A leucine on a helix near the C-terminus of bacterial shikimate kinase sits at the heart of this site, ringed by side chains of the starting nanobody. Every structure and outcome here comes from computation, with no affinity measured.

Target: MFIPRRKIILTGYRATGKTLVGLLLAEHLNLDFIDMDEMLEARAGQTIRQLVAQQGWGQFRLLERDLLAEMICRKDVVISTGGGAILHQEIWNLLQQTGLTVWLTADIDTICRRLAEDAKSADKRPSLTEADIYLEVAKVLAEREPLYEKGSHLTVDTSNNTAGEIVHLIKLALGDDEFLRTVEASLPKDPIFC

Starting nanobody: QVQLVESGGGVVQTGDSLMLSCTVSGHIDSPLYMGWFRQTPRKQREFVAAIRVSDGRTIYGNSVKGRFTVSRDNAKNMVYLRMNSLKPEDTAVYFCAVISLPRRRPGYSISIDYWGQGTQVTVSS

That leucine is the target's Leu172. Numbering is sequential along each chain, with no antibody scheme. All replacements are in the binder, and residues numbered 149 or higher are the target's. Each mutant is made from and compared with the working design, the best so far.

## Positions 32, 52, 99 and 111

The first mutant changes leucine 32 to histidine, arginine 52 to serine, isoleucine 99 to glutamate and serine 111 to methionine. Arg52 bonds to the target's Gly175 backbone and Asp176, and Ile99 rests on Leu169 and Leu172. Leu32 grazes Asp176, and Ser111 grazes Leu169.

Taken together, these appear to strongly disfavor predicted binding and are dropped. No reliable complex emerges. A charge against the leucines is a plausible but unisolated cause.

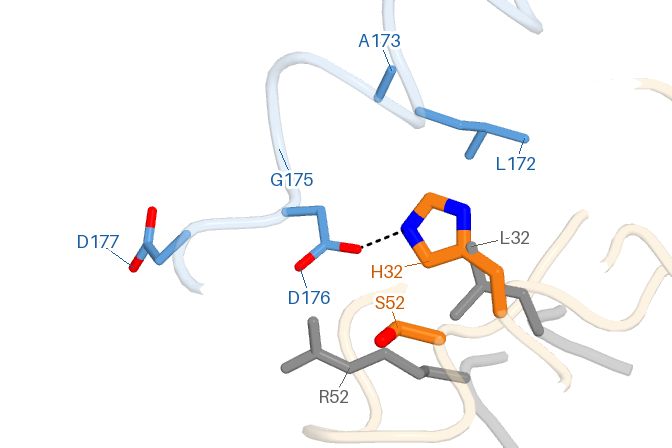
Leucine 32 to histidine and arginine 52 to serine near target Gly175 and Asp176, with old side chains gray, new ones orange and target residues blue. Throughout, dashed lines are the polar contacts of just the one model drawn; only those that persist from model to model count as bonds in the text.

## Positions 52 and 107

Arginine 52 to serine returns, with glycine 107 to serine where CDR3 skims the target's Ser152 and His153.

With both, the complex is expected to form about as readily, so the working design stands. Ser52 loses contact, but Ser107 meets His153 and binder Tyr33 gains a hydrogen bond to the Leu172 backbone, perhaps compensating.

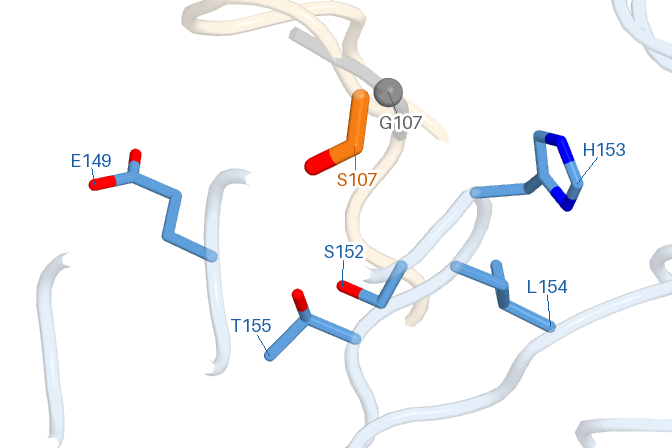
Glycine 107 to serine near target Ser152 and His153.

## Position 106

Proline 106 to tyrosine alters a CDR3 residue lying against the target's Glu149.

The predicted consequence is strengthened binding, and this becomes the working design. Tyr106 covers Lys150 as well as Glu149, probably because its ring can lie along the aliphatic stems of both.

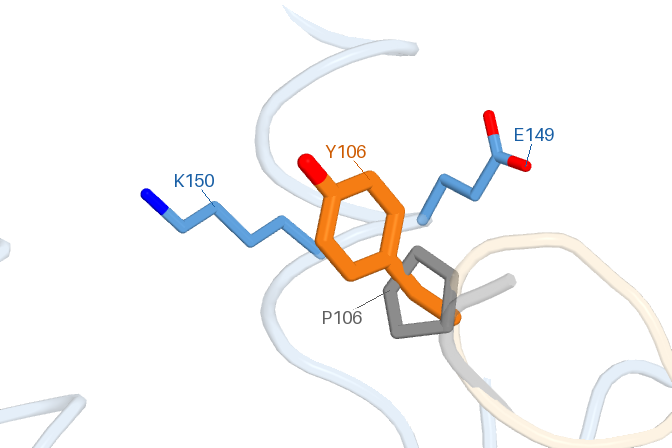
Proline 106 to tyrosine beside target Glu149 and Lys150.

## Positions 108 and 110

This mutant combines tyrosine 108 to phenylalanine and isoleucine 110 to leucine. Both residues pair through their backbones with the target's strand around Thr155. Tyr108 also touches Phe179 and hydrogen-bonds to Thr182, while Ile110 nestles among Leu154, Val156, Leu169, Leu172 and Ala173.

Once both are made, the modelled interaction is undermined, and neither is kept. Backbone pairing survives, but Phe108 lacks the hydroxyl for Thr182, and Leu110 trades Leu172 and Ala173 for Ile170. Either could be responsible.

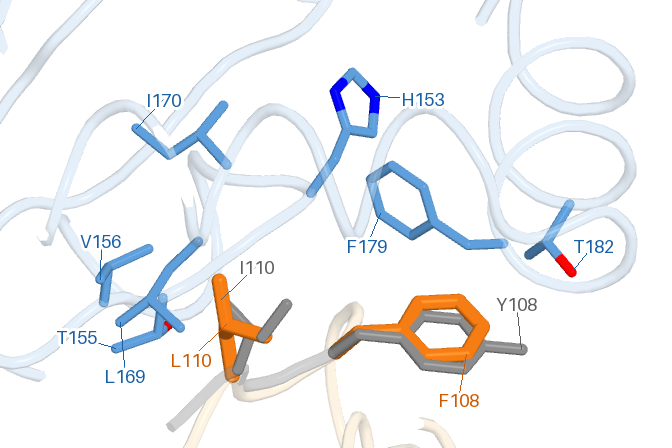
Tyrosine 108 to phenylalanine and isoleucine 110 to leucine among target Thr155, Leu169, Ile170, Phe179 and Thr182.

## Positions 101, 104, 106 and 108

The replacements are leucine 101 to proline, arginine 104 to glutamine, tyrosine 106 to isoleucine and tyrosine 108 to aspartate. Leu101 touches the target's Ala173, Asp176 and Phe179, Arg104 brushes Glu149, and the tyrosines cover Lys150 and Phe179 respectively.

As a set, they appear to heavily disfavor predicted binding and are discarded. The complex cannot be placed reliably. Stripping hydrophobic cover from Phe179 may contribute.

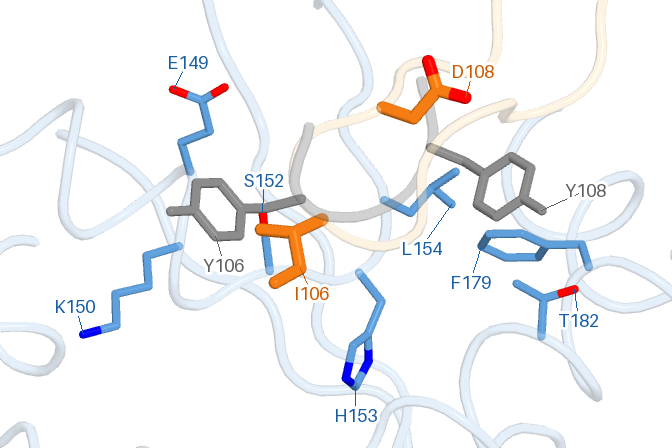
Tyrosine 106 to isoleucine and tyrosine 108 to aspartate near target Glu149, Lys150 and Phe179.

## Positions 106, 107, 108 and 110

Tyrosine 106 to aspartate, glycine 107 to serine, tyrosine 108 to aspartate and isoleucine 110 to leucine rework the stretch running from the target's Glu149 along its strand.

The complex is expected to form far less readily, so the working design stays. No dependable arrangement is found. Acids may be poorly suited to lie beside Glu149 and Phe179, though neither is tested alone.

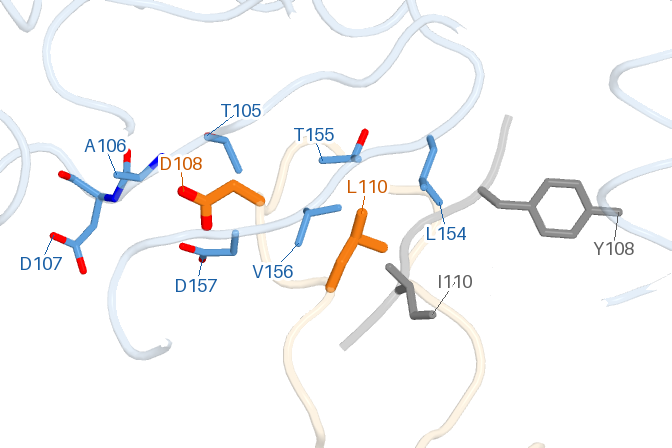
Tyrosine 108 to aspartate and isoleucine 110 to leucine, laid onto the earlier design's pose, near target Leu154, Thr155 and Val156.

## Positions 33 and 104

Tyrosine 33 to proline changes a CDR1 ring resting on the target's Leu172, and arginine 104 to glutamate changes a residue at the edge of Glu149.

The computed consequence is weakened binding, and both are dropped. Neither new residue holds a contact, and binder Leu32 leaves Asp176. Binder Ala50 reaches Leu172 and Ile59 reaches Lys171, apparently without making up the loss.

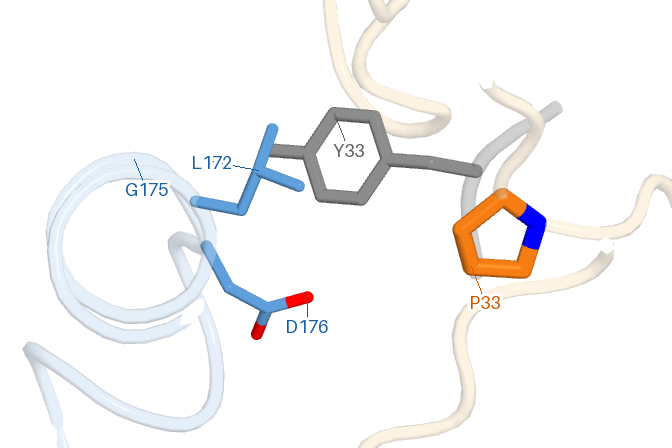
Tyrosine 33 to proline near target Leu172.

## Positions 54, 100, 106 and 109

This mutant carries serine 54 to lysine, serine 100 to valine, tyrosine 106 to serine and serine 109 to glutamate. Ser54 and Ser100 have no lasting contacts, Tyr106 covers the target's Glu149 and Lys150, and Ser109 grazes Leu154 and Thr155.

Once these are made, the predicted interaction is roughly preserved, and the working design remains. Ser106 loses Lys150 but hydrogen-bonds to the Glu149 backbone. Lys54 forms a salt bridge with Asp177, Glu109 leans on Thr155, and Val100 stays clear. Gains and losses may cancel.

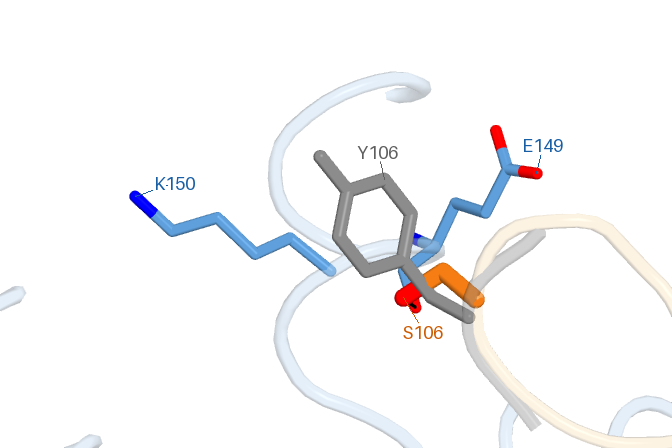
Tyrosine 106 to serine beside target Glu149 and Lys150.

## Positions 56 and 109

Glycine 56 to aspartate, at a CDR2 position without stable contact, accompanies serine 109 to glutamate near the target's Thr155.

Taken as a pair, they appear to favor predicted binding, and both join the working design. Glu109 lies against Thr155, binder Ala50 meets Leu172, and Asp56 makes no lasting contact. The longer side chain at 109 may help, but credit belongs to the pair.

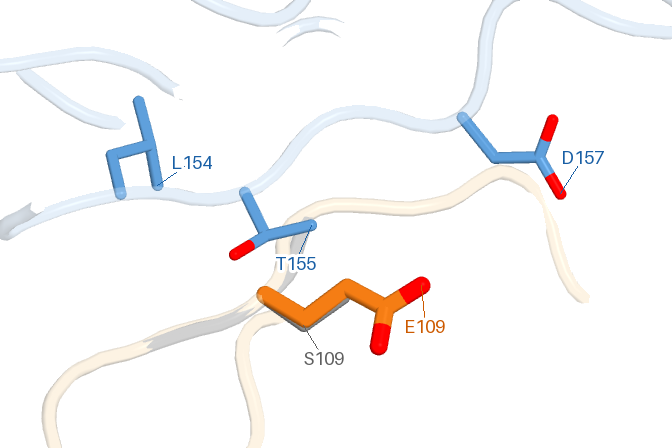
Serine 109 to glutamate near target Leu154, Thr155 and Asp157.

## Positions 106 and 109

Tyrosine 106 to proline and glutamate 109 to serine revert the residues on the target's Glu149, Lys150 and Thr155.

The complex is expected to form less readily, so neither is adopted. Pro106 touches only Glu149, and Ser109 merely skims the strand. At Leu172, binder Tyr33's hydrogen bond and Ala50's contact also disappear, so the cost may extend beyond CDR3.

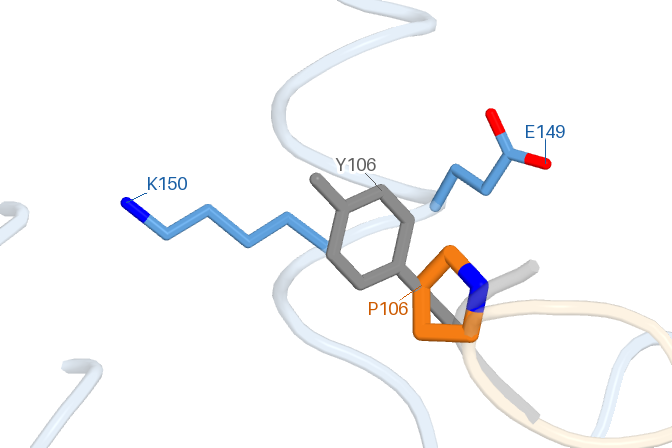
Tyrosine 106 to proline near target Glu149 and Lys150.

## Position 106 alone

Tyrosine 106 to proline now changes the residue spanning the target's Glu149 and Lys150 while Glu109 stays.

The predicted consequence is weakened binding, and the tyrosine is retained. Proline again misses Lys150, supporting the inference that the ring's reach is useful.

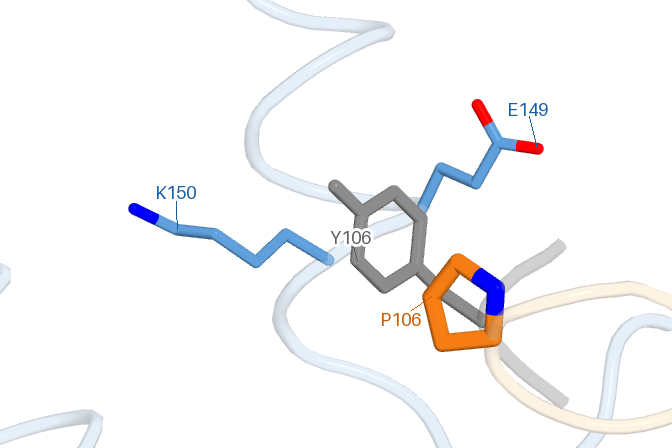
Tyrosine 106 to proline, alone, beside target Glu149 and Lys150.

## Position 52

Arginine 52 to isoleucine removes a side chain hydrogen-bonded to the target's Gly175 backbone.

Once it is made, the modelled interaction is undermined, so arginine stays. Ile52 finds no partner, although binder Arg57 gains a salt bridge with Asp177. A long hydrogen-bond donor probably suits this acidic edge, though serine was tolerated alongside Ser107.

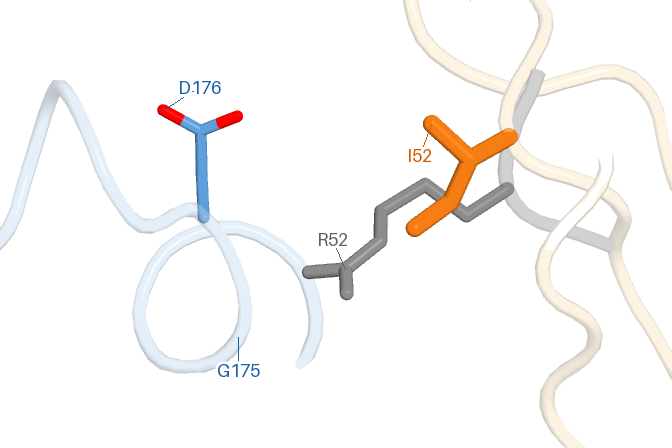
Arginine 52 to isoleucine near target Gly175 and Asp176.

## Positions 29, 30, 34 and 100

Aspartate 29 to glutamate, serine 30 to asparagine, methionine 34 to asparagine and serine 100 to valine all affect residues without persistent target contact.

Taken together, they appear to favor predicted binding, and all enter the working design. None gains a contact. Binder Arg105 adds a backbone hydrogen bond to Glu149, while Arg45 loses its bond to Asn160 and Leu101 leaves Ala173 and Asp176. These shifts do not clearly explain the gain.

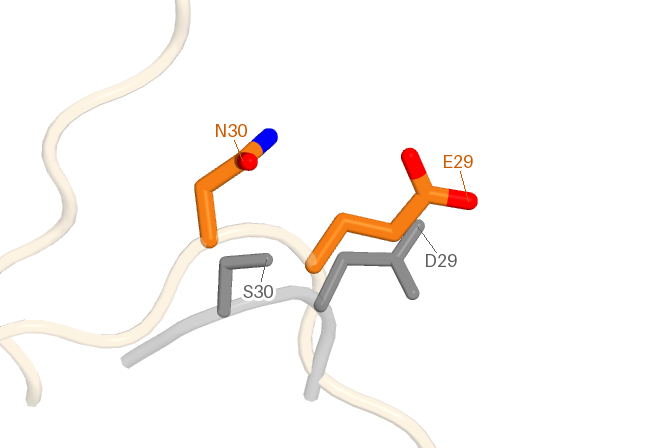
Aspartate 29 to glutamate and serine 30 to asparagine, with no target residue close enough to draw.

## Position 103

Arginine 103 to proline alters a CDR3 residue with no regular partner on the target.

The complex is expected to form about as readily, and the working design is unchanged. Pro103 also stays clear, suggesting a tolerant position.

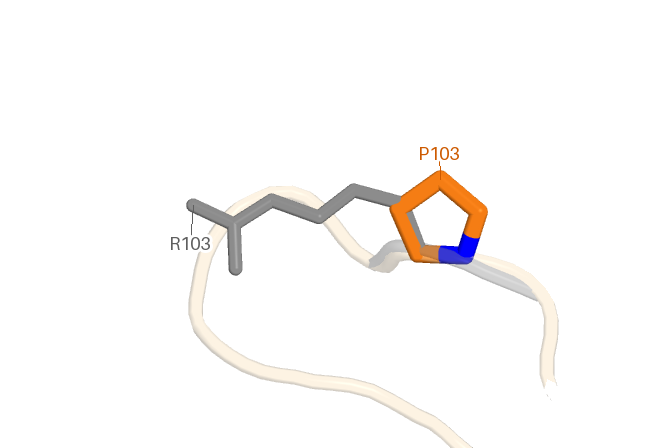
Arginine 103 to proline, with no target residue close enough to draw.

## Position 33

Tyrosine 33 to leucine changes a residue that both rests on the target's Leu172 and hydrogen-bonds to its backbone.

The computed consequence is greatly weakened binding, so tyrosine remains. Leu33 still touches Leu172 but loses the hydrogen bond. Binder Ala50 and Ile99 also leave Leu172, and Arg104 leaves Thr155, despite new CDR3 contacts with Val156, Asp176 and Thr182. Since proline here also accompanied a decline, the ring and hydroxyl may organize this cluster.

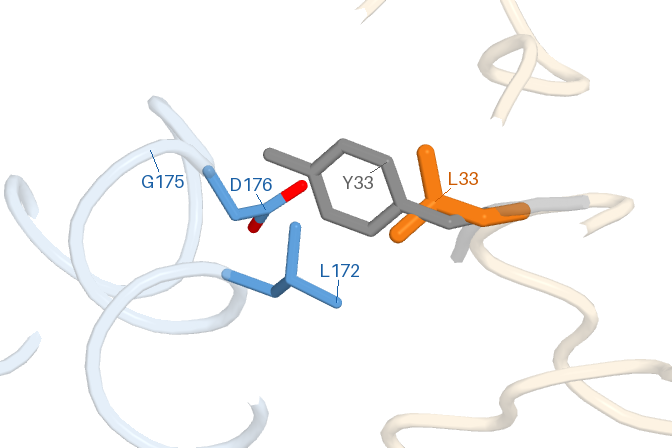
Tyrosine 33 to leucine beside target Leu172.

## Position 105

Arginine 105 to glutamate reverses the charge of a residue linked to the target's Glu149 by a backbone hydrogen bond.

Once it is made, the predicted interaction is about preserved, and the working design stands. Glu105 sits near the like-charged Glu149, and binder Arg104 loses its salt bridge there and its contact with Thr155. The contacts do not explain this tolerance.

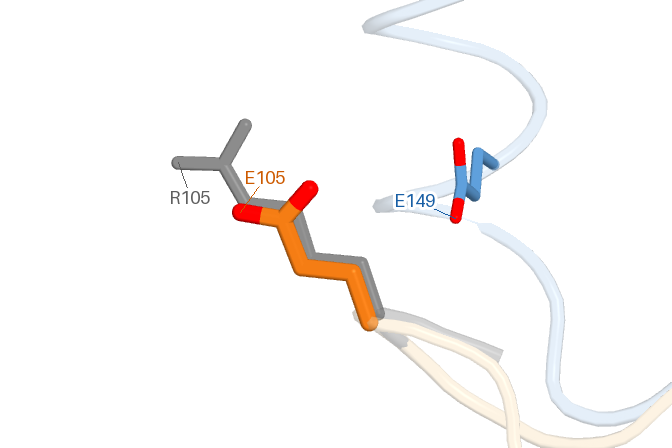
Arginine 105 to glutamate near target Glu149.

## What the target wants

The best design carries Glu29, Asn30, Asn34, Asp56, Val100, Tyr106 and Glu109. Its interface is modelled with confidence, and its predicted binding is far better than the start's.

Final nanobody: QVQLVESGGGVVQTGDSLMLSCTVSGHIENPLYNGWFRQTPRKQREFVAAIRVSDDRTIYGNSVKGRFTVSRDNAKNMVYLRMNSLKPEDTAVYFCAVIVLPRRRYGYEISIDYWGQGTQVTVSS

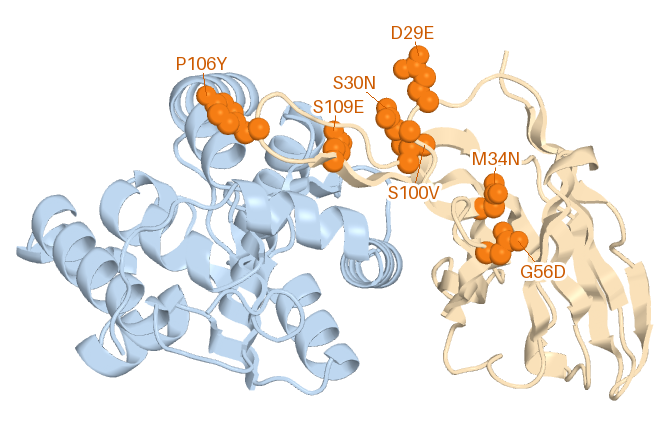
The final complex, with the target pale blue, the binder pale orange and side chains differing from the start as orange spheres.

The predictions favor hydrophobic cover for the target's Leu169 and Leu172, supplied by binder Phe47, Ala50, Ile59, Ile99, Ile110 and Ile112, with tyrosine at 33 adding a hydrogen bond. They favor CDR3 pairing with the strand at His153 and Thr155, carrying Tyr108 toward Phe179 and Ile110 toward the helix. Tyrosine at 106 and arginine at 52 each outperform their singly tested alternatives, while Glu109 has support only in combination. Framework Phe37 and Arg45 meet Glu165 but are untested.

The clearest replacements to avoid are leucine at 33, isoleucine at 52 and proline at 106. Acids at 99 or 108 appear only in heavily altered mutants with much poorer predictions, and so remain suspect. Positions 103 and 105 look more forgiving.